Design review of a minibinder against a putative virion-associated phage protein from Nocardia

Target sequence: MSSPEAPKVKDPAAVLDYRFQWGRGPFATAPPWLEDTETITSKQITVQPAGLTVEESEITPDGKDVVVWLSGGTVSATYEVACQITTTLSRTDVRRMSIYVLER

Starting binder sequence: RKTLAEIAREMAALRVKYYDPDNDESNYPEMSSADAKRDKYLFRELKARSRKAMKAMVRESSYFYDKLIDMSDAEINAILAQ

Predicted complex (target, then binder):
């Protein structure tokens, strides 16, 4: 799991794409979490607290990432978006990001 | 009325202004409210016209917005039909 990051900012009117990646290591020489032929087979997105809408999510064509399109949110609120996956090797993992909603 | 390819191209043109290929997170930290509202309108049109096309845009999103702007309608439609 990557180190915690500063919250990403989102305008409440925006419908923006956010990516959870498992196909790259945390730095250039580190191996990725997924094995070379391993791909994601399922994904589950959760948002806490409620208020962001998950408009759609998809596993990328190479099977290594999950892209999520998010809309809404209350100005000045922070949301945690978690993505849980299962892979072709029956492994599971969860990655999280924070979204801070701010009107521009 | 805009076609699917026109909607997709305009969405890409809006998003590429805020796309940062060097950001590890590949996100849009500074999209203006006006651009966000226009993008949301286009998203609603895309979703209403074709769930399949919306899913294709989600799948292919930030990696190809700059490419999509220069594609022909036929190329865009092939992507949106996947």
């Amino acid at each position: 799991m990557s180190s915690p990051e500063a919250p990403k900012v989102k305008d409440p009117a925006a419908v923006l794409d956010y990516r959870f990646q498992w196909g790259r290591g945390p730095f250039a020489t580190a191996p990725p979490w997924l094995e070379d032929t391993e791909t994601i087979t399922s994904k589950q997105i959760t948002v806490q607290p409620a208020g962001l809408t998950v408009e759609e999510s998809e596993i990328t064509p190479d099977g290594k990432d999950v892209v999520v399109w998010l809309s809404g949110g209350t100005v000045s609120a922070t949301y945690e978006v978690a993505c849980q996956i299962t892979t072709t090797l029956s492994r599971t993992d969860v990655r999280r990001m924070s979204i801070y909603v701010l009107e521009r | 009325r805009k076609t699917l390819a026109e909607i997709a191209r305009e969405m890409a043109a809006l998003r590429v202004k805020y796309y940062d290929p060097d950001n590890d997170e590949s996100n849009y930290p500074e999209m203006s409210s006006a651009d966000a509202k226009r993008d949301k309108y286009l998203f609603r049109e895309l979703k209403a016209r074709s769930r399949k096309a919306m899913k294709a845009m989600v799948r292919e999103s930030s990696y190809f917005y700059d490419k999509l702007i220069d594609m022909s309608d036929a190329e865009i439609n092939a992507i949106l039909a996947q």

All structures and binding outcomes here are predictions from modeling, not measurements.

The first variant is K47I/S61K. In the starting binder, K47 forms a salt bridge with target E55, while loop residue S61 hydrogen-bonds to target D17 and rests against W69. Computed binding goes down, and the model cannot place the binder reliably. Losing the bridge or crowding W69 with a lysine could each be responsible.

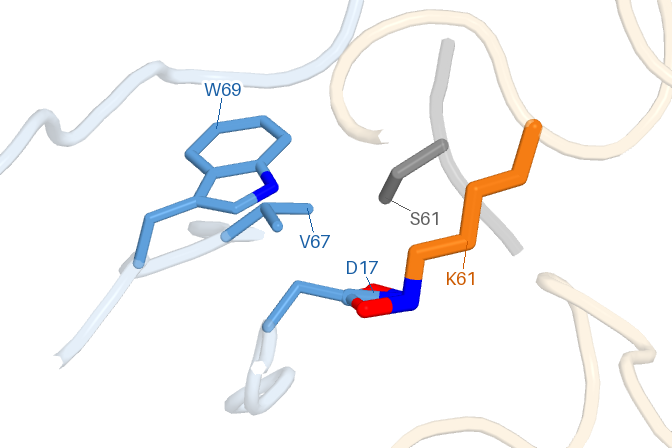
S61K beside target D17, V67 and W69, with the old side chain gray, the new one orange and target residues blue. Dashes in these pictures mark polar contacts in a single prediction; the text follows the consensus of the predictions, so the two can differ.

R15Q/K47E changes that same lysine along with R15 in helix 1, which pairs with target D17, hydrogen-bonds to the V15 backbone and lies against W69. The pair is predicted to be deleterious, again leaving the pose uncertain. Two positive charges facing acidic target residues are gone, and a glutamate may repel target E55.

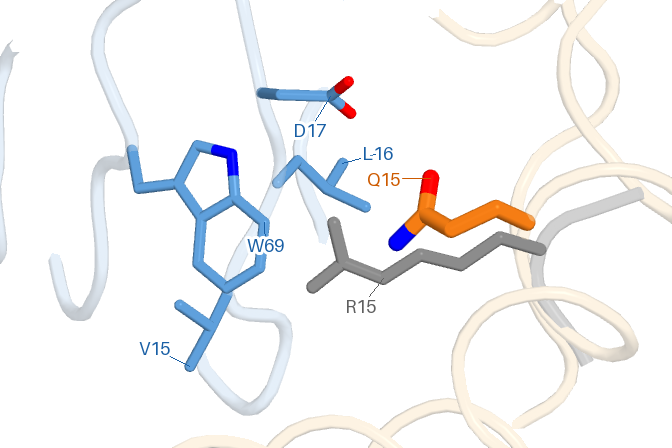
R15Q, laid onto the earlier design's pose, near target V15, L16, D17 and W69.

S26N replaces a loop serine that only grazes target D17. It is predicted to be neutral, so the starting design remains the running best. The asparagine reaches target K8, Y18 and R19 and hydrogen-bonds to the R19 backbone, but binder M31 loses target L16, which may offset the gain.

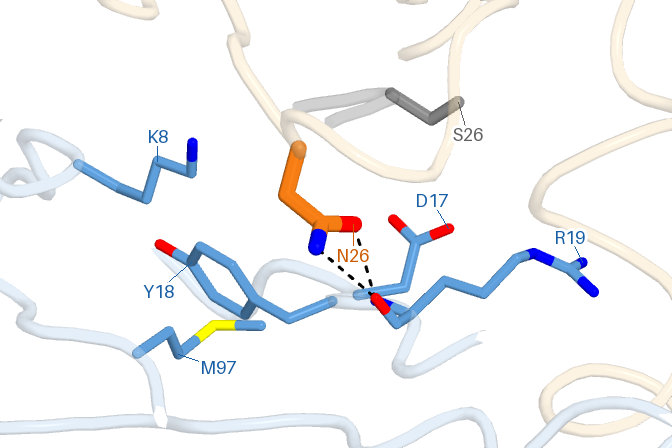
S26N with target K8, D17, Y18, R19 and M97.

In S33G/R51N, the helix 2 serine has marginal contact with target D11 and R104, and the helix 3 arginine bridges to target E56. This variant is expected to hurt, and no dependable pose emerges. Glycine may loosen the helix, and asparagine cannot supply the lost charge.

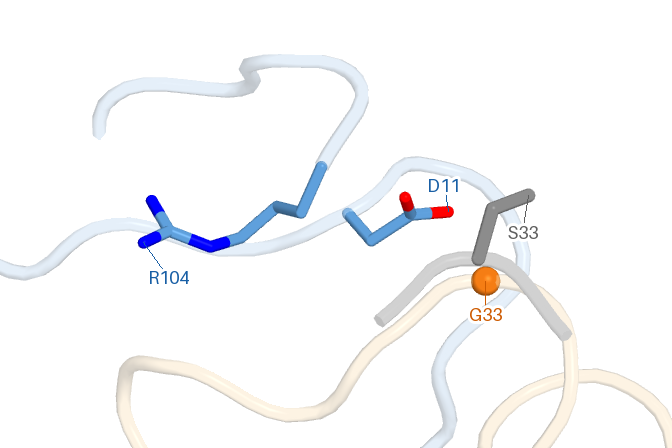
S33G near target D11 and R104.

D24E lengthens a loop aspartate at the edge of contact with target R24. Computed binding is essentially unchanged, and the mutation is left behind. The glutamate forms a salt bridge with that arginine, but binder E25, M57 and Y65 lose contacts with target K8, W69 and D17, respectively, suggesting an even trade.

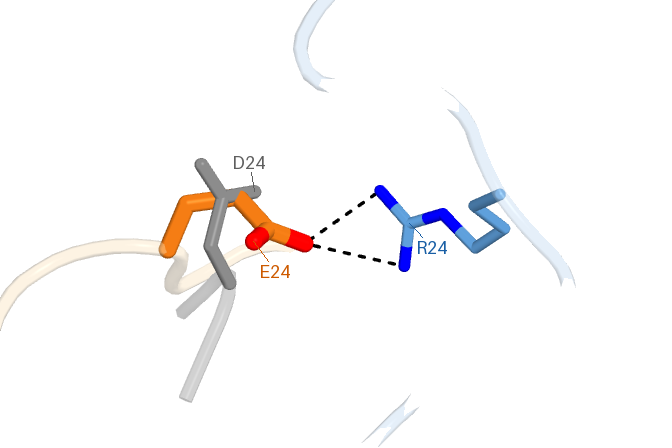
Binder D24E opposite target R24.

S33Y/K37W puts aromatics at two helix 2 positions, where S33 skims target D11 and R104 and K37 skims A13. Computed binding falls, with no trustworthy placement of the binder. There may be too little room for such rings against this target loop.

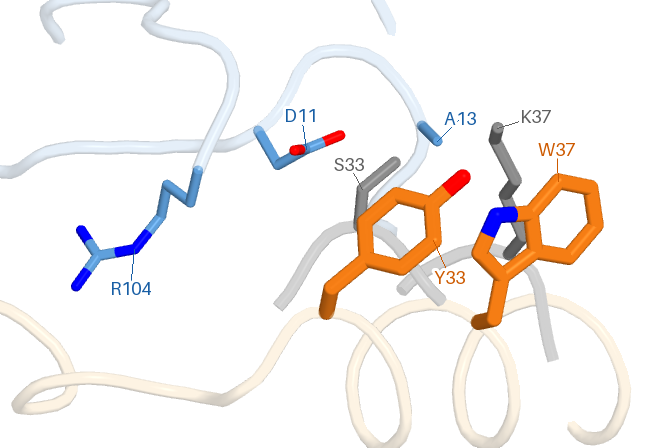
S33Y/K37W with target D11, A13 and R104.

S26N/K40N revisits the serine near target D17 and changes a helix 2 lysine lying against target A13 and V15. It is predicted to be beneficial and becomes the running best. N40 keeps the V15 contact and hydrogen-bonds to the A13 backbone, while N26 has no stable partner and binder Y28 and Y65 lose their bonds to target D17. Since S26N alone is neutral, N40 is the likelier contributor, its short amide suiting exposed backbone.

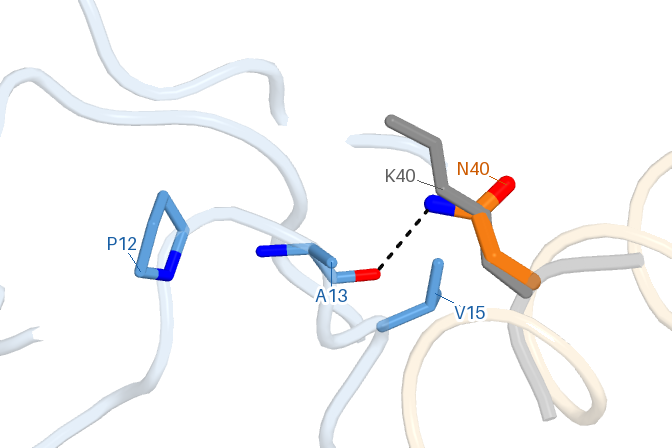
K40N beside target P12, A13 and V15.

K47I now comes alone, replacing the helix 2 lysine paired with target E55. It is expected to hurt. Isoleucine hardly reaches E55, and binder K55 loses its bridge to target E58, although Y28 and Y65 regain target D17. All three variants that remove K47 lower computed binding, suggesting that this acidic patch needs a positive partner.

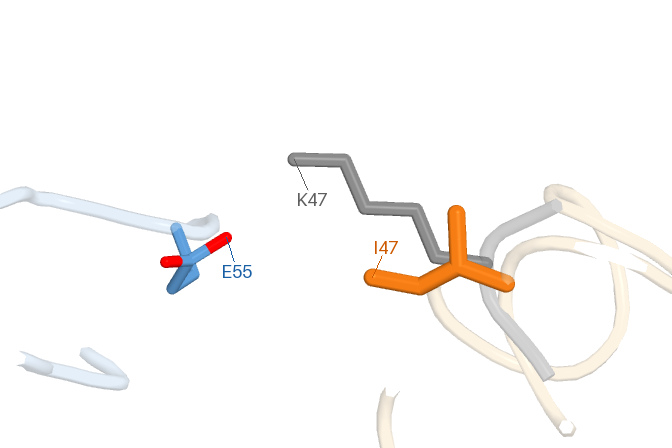
K47I opposite target E55.

K37I/K55H alters K37, now resting on target A13, and K55 in helix 3, which bridges to both target E56 and E58. The combination is predicted to be deleterious, and its pose is unresolved. A shorter, mostly uncharged histidine probably cannot serve both glutamates, though K37I may share the cost.

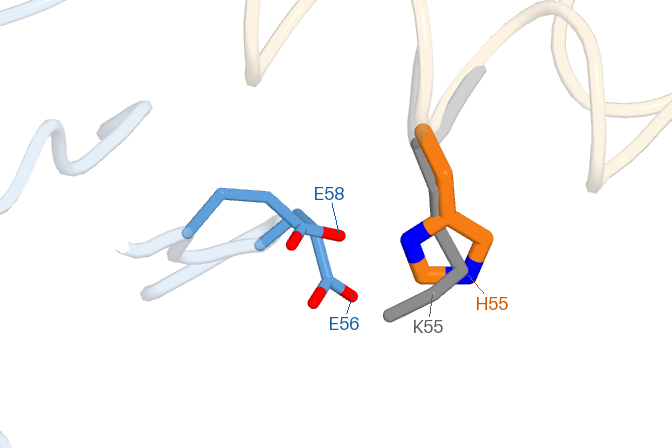
K55H with target E56 and E58.

R15H exchanges the arginine that contacts target V15, D17 and W69. Computed binding goes up, and this becomes the running best. Histidine hydrogen-bonds to target D17 and sits against L16 and W69, while binder N26 and Y28 gain hydrogen bonds to D17. A compact polar ring seems to fit this partly hydrophobic site well enough to outweigh the lost salt bridge.

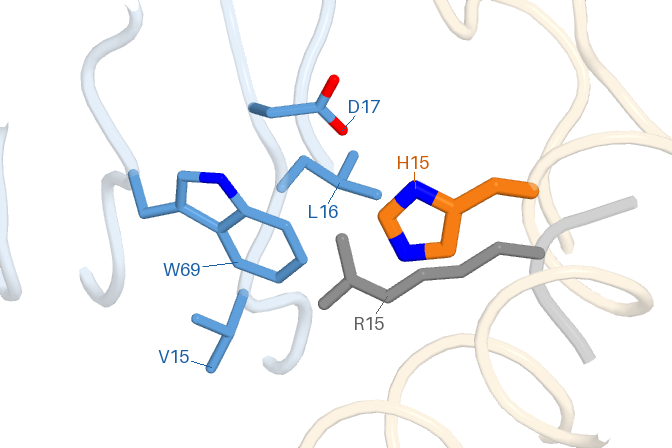
R15H among target V15, L16, D17 and W69.

S33D/S61G replaces S33, now hydrogen-bonded to target D11, and S61, which lies against target W69. The pair is predicted to be strongly beneficial and is carried forward. D33 touches target E103 but sits near like charges there and at D11, while G61 makes little contact. Binder E25, Y28 and V58 gain hydrogen bonds involving the backbone, with target K8, D17 and W69, respectively, though a few other contacts go. Glycine may let the binder settle closer, but neither mutation is tested alone.

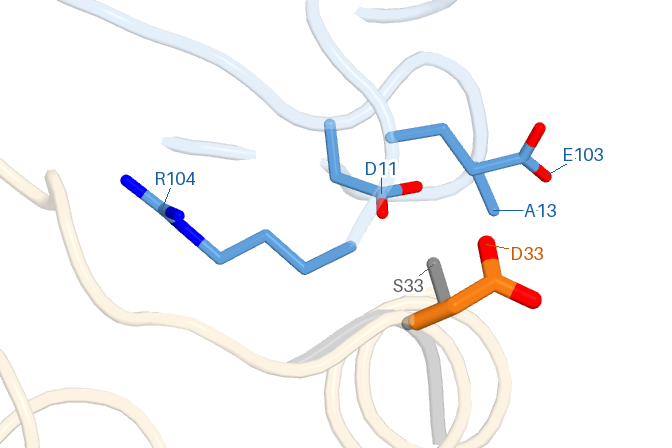
S33D near target D11, A13, E103 and R104.

Y28F/D33S changes the aspartate beside target D11 and E103, plus loop residue Y28, which lies on target L16 and Y18 and hydrogen-bonds to the side chain and backbone of D17. Computed binding holds about level, and the running best stands. F28 keeps the ring contacts without the hydrogen bonds, and S33 bonds to target D11 again. Unless the two effects cancel, neither the hydroxyl nor the aspartate is essential.

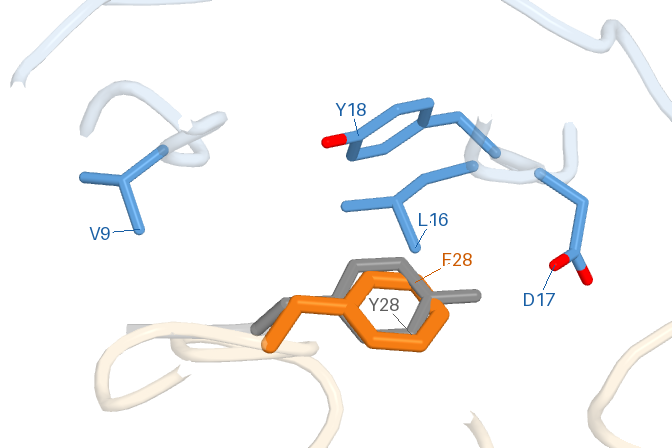
Y28F with target V9, L16, D17 and Y18.

In H15V/M54K, the histidine engages target L16, D17 and W69, and the helix 3 methionine leans on target E56. This is expected to hurt badly. K54 gains a salt bridge to E56, but binder V15 scarcely reaches target D17 and gives up L16 and W69. Losing the histidine's fit is a plausible cause, although the lysine may also contribute.

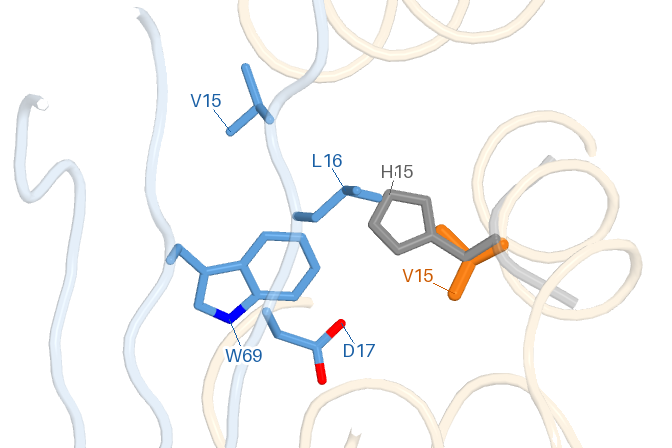
H15V near target V15, L16, D17 and W69.

E60F/S62Y replaces E60 in helix 3, which brushes target R19, and S62 in helix 4, which makes backbone and side-chain hydrogen bonds with target D17. Computed binding drops sharply. F60 meets target P61 and Y62 spreads over D17, R19 and V67, but the position 62 hydrogen bonds vanish, as does the bond from binder V58 to target W69. Added bulk appears to be a poor substitute for those bonds.

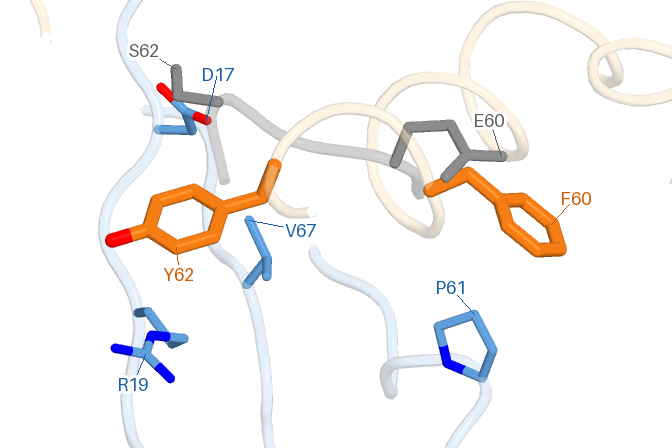
E60F/S62Y with target D17, R19, P61 and V67.

N26S/G61S restores two starting serines, where N26 rests against target Y18 and G61 lightly contacts target D17 and W69. The reversion is predicted to be strongly deleterious. S26 bonds to the target backbone at D17 and R19, yet S61 adds little, and binder Y28 and P29 lose backbone-mediated bonds to target D17 and R104. Given the earlier neutral result at position 26, this suggests, without proving, that G61 matters.

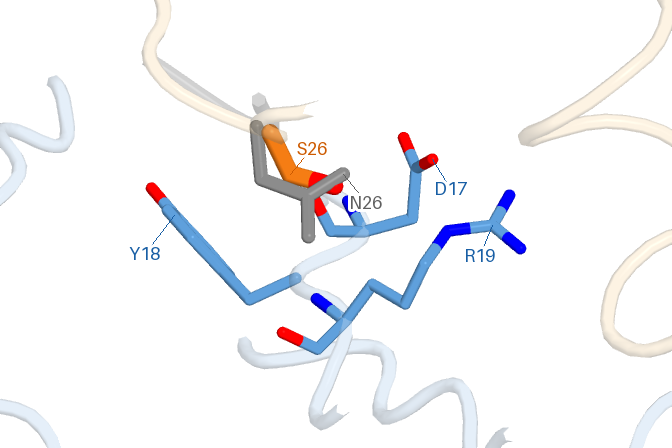
N26S beside target D17, Y18 and R19.

E25Q/D39N neutralizes two acids: loop residue E25, whose backbone bonds to target K8, and D39 in helix 2, which bonds to the backbone of target V15. Computed binding goes down steeply. Both amides keep those bonds, so the local contacts do not explain the drop. Elsewhere, binder Y28 and V58 lose backbone-mediated bonds to target D17 and W69, hinting at a shifted fit.

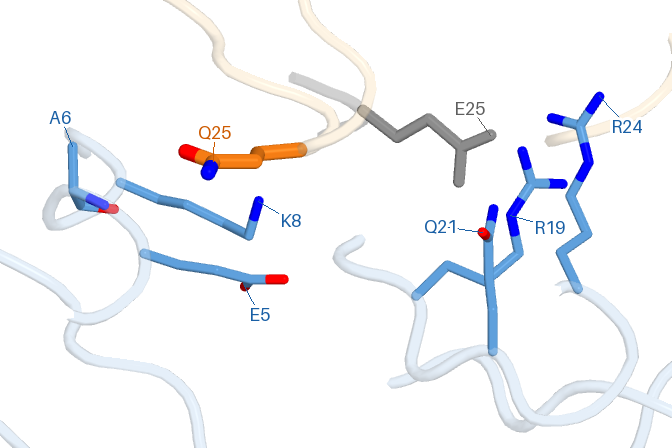
E25Q with target E5, A6, K8, R19, Q21 and R24.

The best design overall carries R15H/S26N/S33D/K40N/S61G. It has a confidently modeled interface and is predicted to bind far better than the start.

Final binder sequence: RKTLAEIAREMAALHVKYYDPDNDENNYPEMSDADAKRDNYLFRELKARSRKAMKAMVREGSYFYDKLIDMSDAEINAILAQ

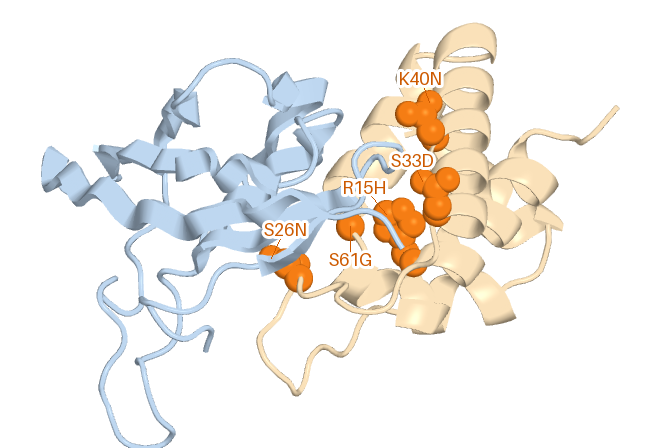
The final complex, with the target pale blue, the binder pale orange and side chains that differ from the start as orange spheres.

The predictions favor a close fit around target V15, L16, D17 and W69. On the binder, that means a compact polar ring at 15, an aromatic at 28, a short amide at 40, probably glycine at 61 and a small hydrogen-bonding residue at 62. Binder F43 and V58 supply hydrophobic contact with target W69, though neither is varied. Target E55, E56 and E58 favor long, positive side chains, most clearly at binder position 47 and probably at 55.

The predictions argue against removing those lysines, neutralizing binder E25 and D39 together, or placing large aromatic pairs at binder positions 33 and 37 or 60 and 62. A new salt bridge or broader contact does not by itself raise computed binding, and the favored design is the one that keeps its hydrogen bonds along the target's backbone.